The starting design was a nanobody that sat against the helices of a four-helix bundle copper-binding protein from Algoriphagus, meeting a largely acidic surface with all three CDR loops and part of its framework. Every structure and binding outcome here was computed, and none was measured.

Target sequence: MNTVNKITSSLIESCELCIDACVRCIDSCKGKPGMADCIKYCERCVDSCKDCIAANESSSLDRAVAMQHCVDACYNCAKECEKHEHDACIKCAEACRACIAECEMMLA

Starting nanobody: EVQLVESGGGVVQPGGSLRLSCVASRINPRLKLMAWYRQTPGNQRDWLATINRGGRTDYADSVKGRFTVSRDNAKNTVYLQMNSLRPEDTALYYCRDYVKNYWGQGTLVTVSS

The predicted pose of the binder on its target:
């Protein structure tokens, strides 16, 4: 695997881990009072990570925009999830911040 | 239209084993990020395990060490190997495609003596 493919694969894997953590966070938060913002931001984060994966698999023209949207969505999600001591929220925030780091590295 | 089909459920004694399969239709050429869930009546679906396209896995504490998720990309299939089954594992088991947000219809596992 050449260096470009390795970097792209790492980003895609990080987005996948972020989706997994956010989906599990949404599932844990449904029906609980005070968690509506957490659900909203996790949903937006999932959508942005899906777009980021798709852009990196198929076309470089949309990659930078998709990665920037993913950074913004993951940041908002992490910031909201960090307000809560729920294990799913803690793991979601950690995954979101790792995803931010991968996207920012590629955007630099 | 893409569908996920679970199979391999059945009745087994405590301590027994079952292997579940989740097959995607031919229209969905590739499984990407997949998870297994289970549901008992009156409760929401509980996450059990996740597997990504590269084969990396994660498990709920309640099943870690007993359940193993794996994939066969050539067959477009994800498996759940369930060992050391207990009565509390009795449930309807679902696979989920996180990217397409599809669920299968489920396969019933009953663990009873």

Numbering is sequential along each chain, and residues belong to the binder unless assigned to the target. Lys32, Arg53, Arg56 and Arg96 paired with target carboxylates, while Leu33 and Tyr98 lay against target Ile19 and its neighbours. Trp47 and Asp58 met target Arg24.

The first design put lysine in place of both Thr50 and Arg56, and asparagine in place of Tyr98. Thr50 and Tyr98 had hydrogen-bonded to target Asp20, Tyr98 also covered target Ile19 and Val23, and Arg56 paired with target Glu13. The modelled interface deteriorated. No reliable pose emerged to suggest which edit was responsible.

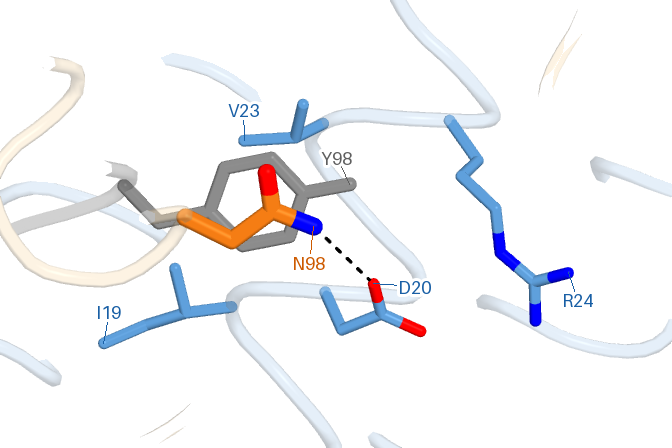
Asparagine (new, orange) in place of Tyr98 (old, gray), with target Ile19, Asp20, Val23 and Arg24 in blue. These views use one predicted model apiece and draw its polar contacts as dashes; a bond that most other predictions lack is treated as absent in the text.

Next came arginine in place of Lys32, lysine in place of Arg53 and tryptophan in place of Tyr98. Both basic residues had paired with target Glu57, Arg53 also with target Glu16, while Tyr98 lay over target Asp20. The result was a poorer modelled interface than the starting one. Charge and aromatic character were conserved, and the uncertain pose left the loss unexplained.

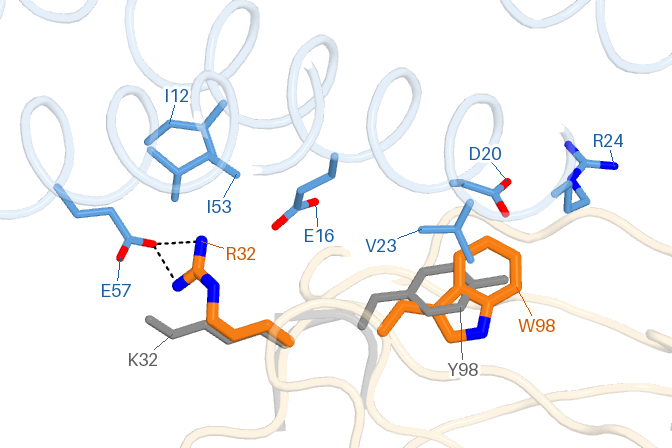
Tryptophan in place of Tyr98 and arginine in place of Lys32, with target Glu16, Asp20, Val23 and Glu57.

Isoleucine in place of Arg96 changed the CDR3 residue that formed a salt bridge with target Asp27. Relative to the start, the modelled interface deteriorated. Losing that charge pair was a plausible cause, although the binder could not be placed with confidence.

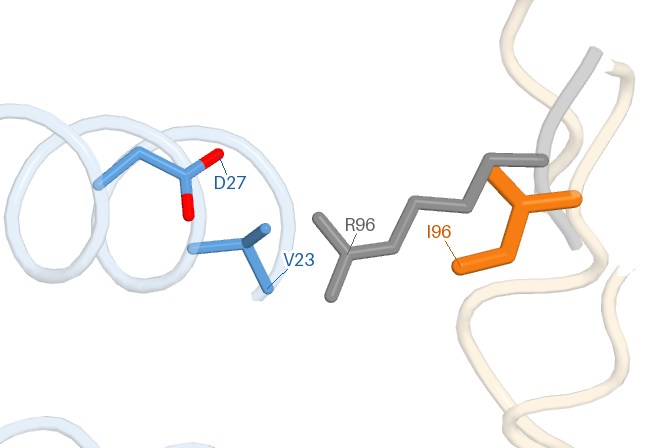
Isoleucine in place of Arg96, with target Val23 and Asp27.

Another design combined serine in place of Asn52, arginine in place of Gly54 and leucine in place of Tyr98. In CDR2, Asn52 had hydrogen-bonded to target Glu16 and Gly54 had no stable partner; Tyr98 spanned target Ile19, Asp20 and Val23. The modelled interface improved greatly, making this the current lead. Ser52 hydrogen-bonded to target Glu13 and Arg54 rested against it, while Leu98 only grazed the target and Tyr37 lost its hydrogen bond to target Asp27. Added positive charge near an acidic patch, or less bulk in CDR3, may have helped, but no edit was tested alone.

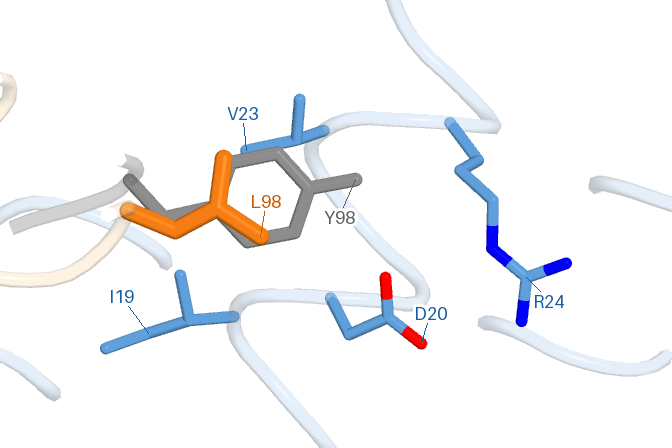
Leucine in place of Tyr98, with target Ile19, Asp20, Val23 and Arg24.

On this lead, arginine went in place of Lys32, the CDR1 partner of target Glu57. The modelled interface deteriorated sharply. Arginine merely brushed target Glu16 and Glu57, suggesting that the salt bridge depended on lysine's shape as well as its charge.

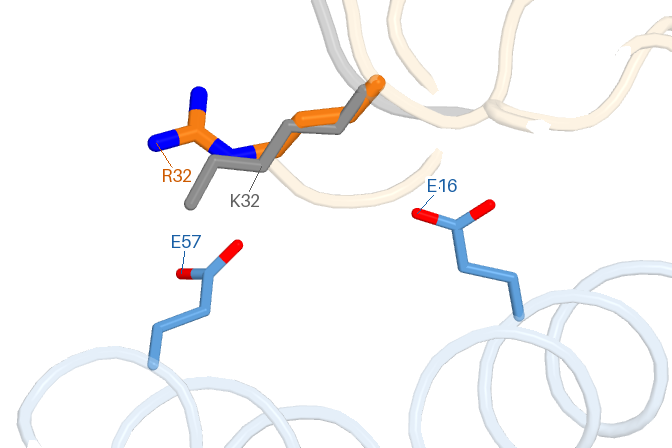
Arginine in place of Lys32, with target Glu16 and Glu57.

CDR2 then received asparagine in place of Arg53, isoleucine in place of Arg56 and tyrosine in place of Asp58. Arg53 had bridged target Glu16 and Glu57, Arg56 lay against target Leu17, and Asp58 paired with target Arg24. A large deterioration of the modelled interface followed. There was no dependable pose, perhaps because several salt bridges were removed together.

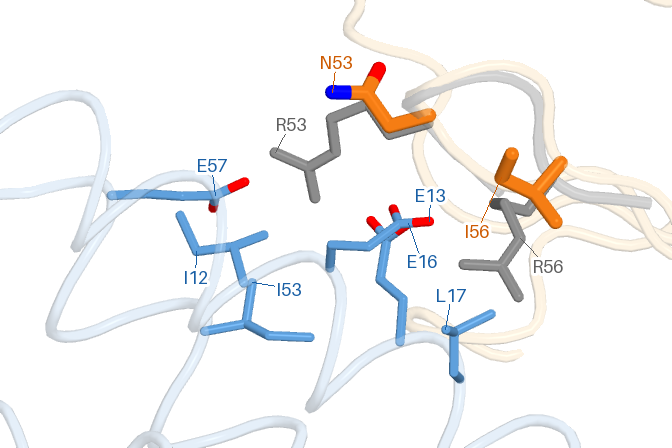
Asparagine in place of Arg53 and isoleucine in place of Arg56, overlaid on the earlier design's pose, with target Glu13, Glu16, Leu17 and Glu57.

Isoleucine in place of Val99 enlarged a CDR3 side chain that rested on target Ile53. The modelled interface improved, and the edit joined the current lead. Ile99 made a backbone hydrogen bond with target Lys50, Arg53 reached target Ile12, and Leu98 took over from Leu33 against target Asp20. The extra carbon may therefore have acted by reseating the loops.

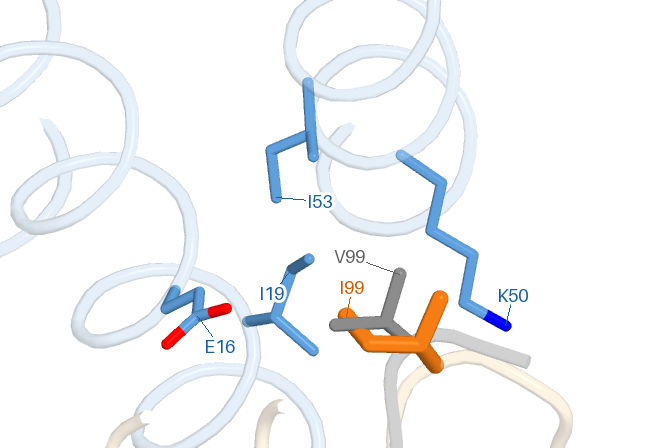
Isoleucine in place of Val99, with target Glu16, Ile19, Lys50 and Ile53.

The following design had isoleucine in place of Leu98, which now leaned on target Asp20. Here the modelled interface became much worse. Ile98 met target Val23 instead, so branching closer to the backbone probably fitted this site poorly.

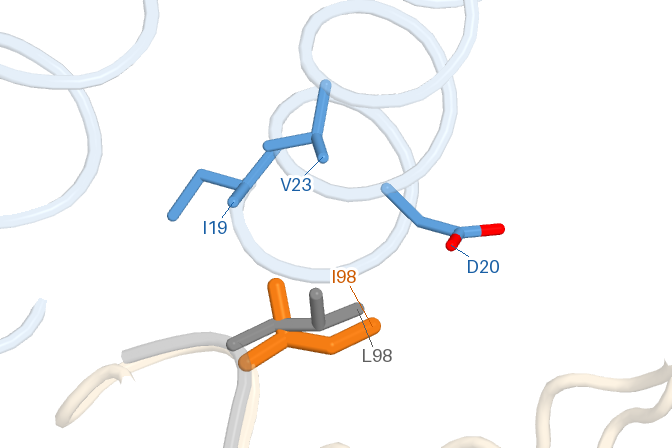
Isoleucine in place of Leu98, with target Ile19, Asp20 and Val23.

Arginine in place of Leu98 brought a positive charge to that same contact with target Asp20. The modelled interface deteriorated severely. Without a trustworthy pose, contacts could not explain why.

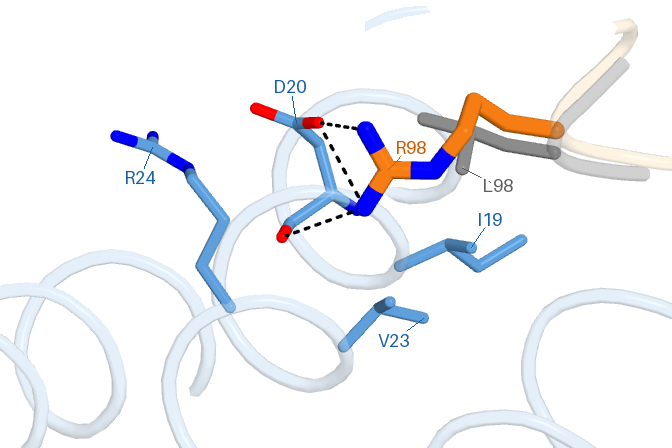
Arginine in place of Leu98, with target Ile19, Asp20, Val23 and Arg24.

Threonine in place of Ser52 added a methyl group to a residue hydrogen-bonded to target Glu13. This improved the modelled interface, and the design became the current lead. Thr52 kept the bond and also nestled against target Glu13 and Leu17. The methyl probably supplied packing while leaving the hydroxyl in position.

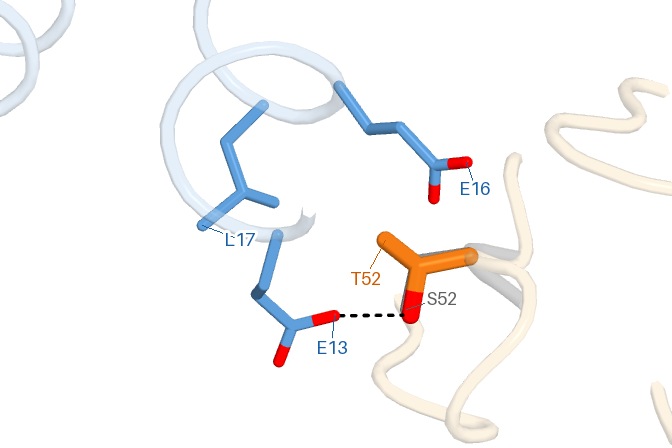
Threonine in place of Ser52, with target Glu13, Glu16 and Leu17.

In CDR1, glutamine went in place of Leu33, which had lain against target Glu16 and Ile19. The modelled interface worsened greatly. Gln33 hydrogen-bonded to the backbone of target Glu16 but left target Ile19, and Arg53 lost its packing against target Ile12 and Glu16. The polar bond apparently could not make up for the lost nonpolar contact.

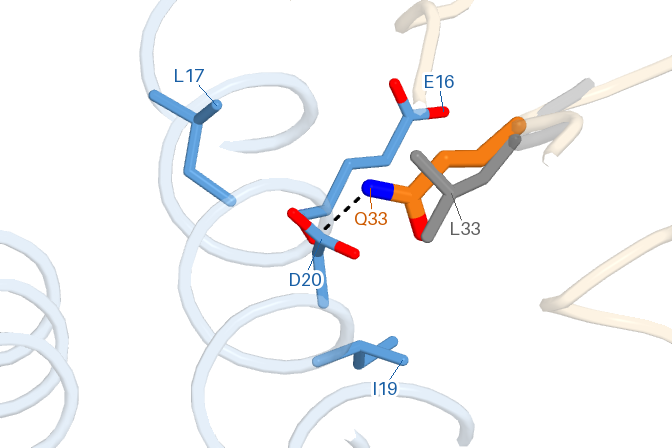
Glutamine in place of Leu33, with target Glu16, Leu17, Ile19 and Asp20.

Methionine in place of Arg96 altered a residue that by now only skimmed target Val23 and Asp27. The modelled interface held about steady, and the current lead was kept. Met96 found no lasting partner; among other shifts, Arg30 gained a salt bridge to target Glu57 and Asp58 lost its own to target Arg24. Arg96 seemingly mattered less than at the start, when it had formed a salt bridge.

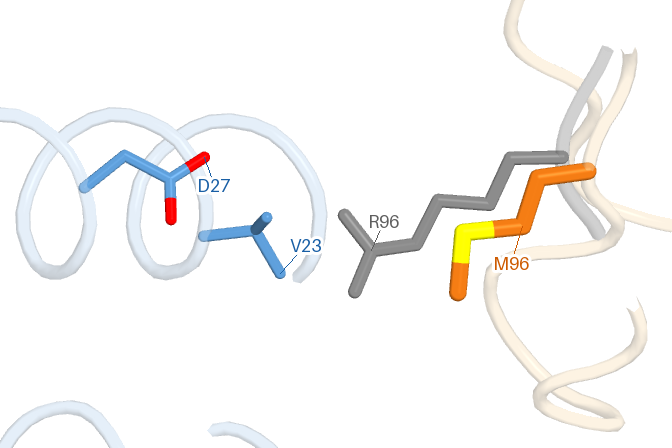
Methionine in place of Arg96, with target Val23 and Asp27.

A further design carried isoleucine in place of Leu33, lysine in place of Arg53 and methionine in place of Leu98. Leu33 had contacted target Glu16 and Ile19, Arg53 bridged target Glu16 and Glu57, and Leu98 sat loosely near target Asp20. The modelled interface was essentially unchanged, and the edits were not retained. Lys53 lacked the salt bridges, but Ile33 reached target Leu17 and Asp20, Met98 pressed on target Asp20 and Val23, and Arg54 paired with target Glu13. Gains and losses may have cancelled.

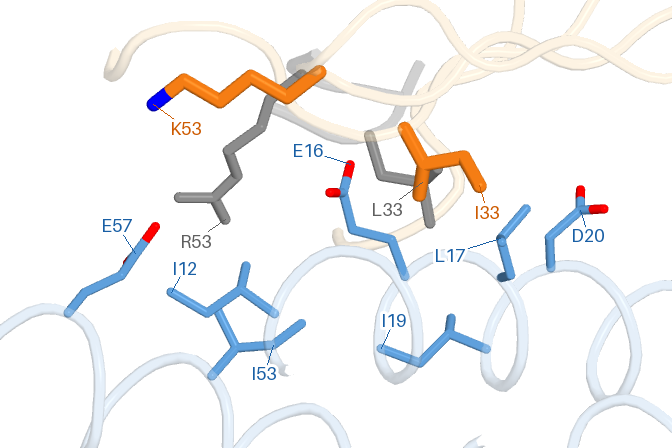
Isoleucine in place of Leu33 and lysine in place of Arg53, with target Glu16, Leu17, Ile19, Asp20 and Glu57.

Arginine in place of Leu98 was also tried with Thr52 present, where leucine lightly touched target Ile19, Asp20, Val23 and Lys50. The modelled interface deteriorated steeply. Arg98 formed a salt bridge with target Asp20 and contacted target Val23, so the contacts alone did not explain the loss. Stripping water from the charged groups may have cost more than pairing returned.

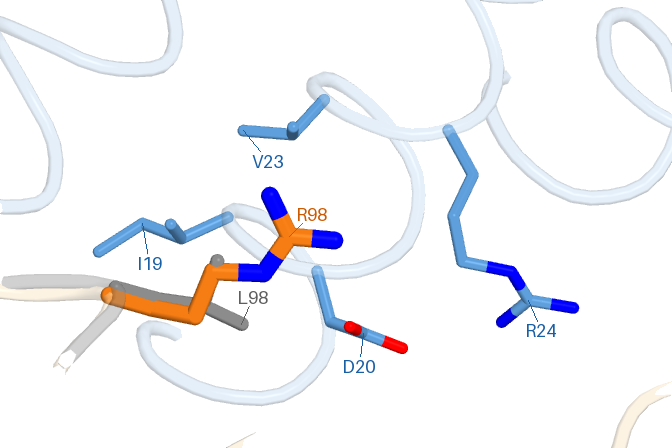
Arginine in place of Leu98, with target Ile19, Asp20, Val23 and Arg24.

Arginine in place of both Thr50 and Asp58 came together with glutamine in place of Leu98. Thr50 had hydrogen-bonded to target Asp20, Leu98 grazed it, and Asp58 sat near it while pairing with target Arg24. The modelled interface was far poorer. Arg50 and Gln98 both bonded to target Asp20, but Arg58 lay close to target Arg24 and Lys91. Repulsion there may have contributed, as may polarity at position 98.

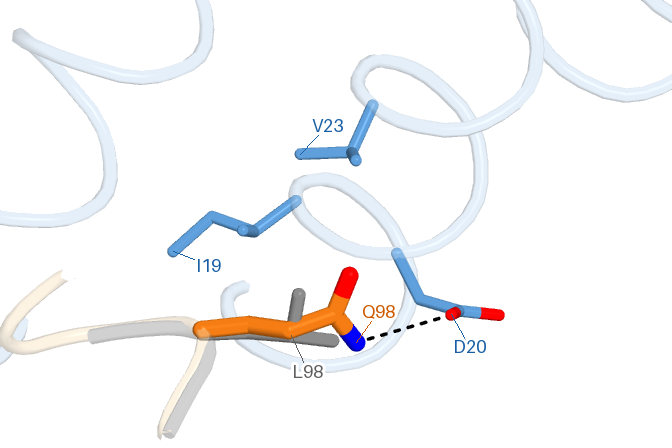
Glutamine in place of Leu98, with target Ile19, Asp20 and Val23.

Arginine in place of Thr50, the CDR2 partner of target Asp20, was then tested alone. The modelled interface stayed about level, and the current lead stood. A salt bridge to target Asp20 was perhaps offset by repulsion from target Arg24. This pointed to the other edits, or the combination, as the source of the preceding loss.

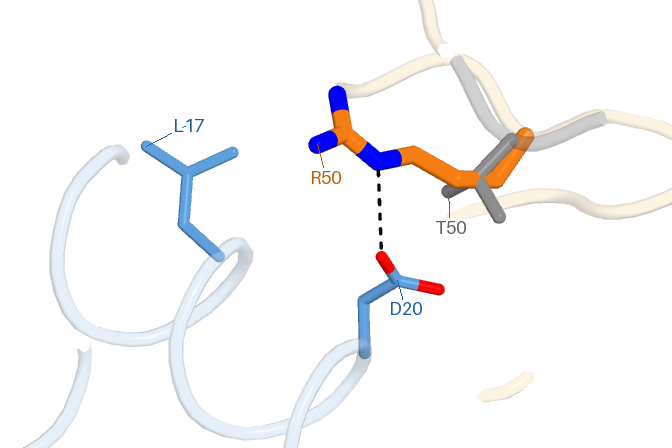
Arginine in place of Thr50, with target Leu17 and Asp20.

The best design overall carried threonine in place of Asn52, arginine in place of Gly54, leucine in place of Tyr98 and isoleucine in place of Val99. Its interface was confidently modelled and greatly improved over the start.

Final nanobody: EVQLVESGGGVVQPGGSLRLSCVASRINPRLKLMAWYRQTPGNQRDWLATITRRGRTDYADSVKGRFTVSRDNAKNTVYLQMNSLRPEDTALYYCRDLIKNYWGQGTLVTVSS

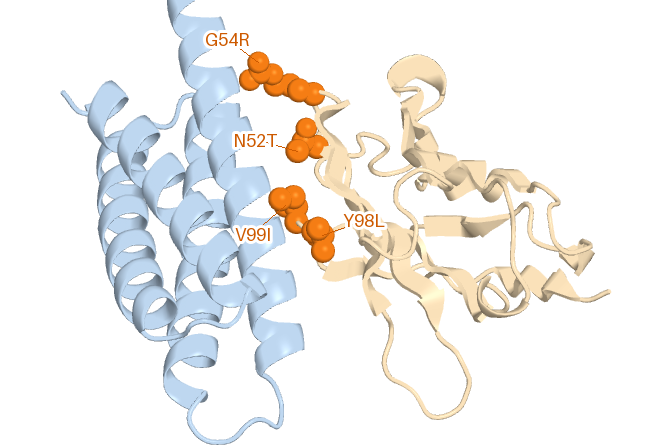
The final complex, with the target pale blue, the binder pale orange and side chains that differ from the start as orange spheres.

For this target, the predictions favored an interface carried by CDR2 and CDR1: threonine at 52 against target Glu13 and Leu17, arginines at 53, 54 and 56 along the target's glutamates, and lysine at 32 facing target Glu57. Position 33 suited a nonpolar side chain, while a hydrogen-bond donor at 50 met target Asp20, and Trp47 and Asp58 held target Arg24. In CDR3, they favored isoleucine at 99 and leucine at 98, with methionine at 98 tolerated alongside other edits. They disfavored arginine at 32, glutamine at 33, isoleucine or arginine at 98, and removing several CDR2 charges at once. Even on this acidic surface, an added salt bridge did not ensure better predicted binding.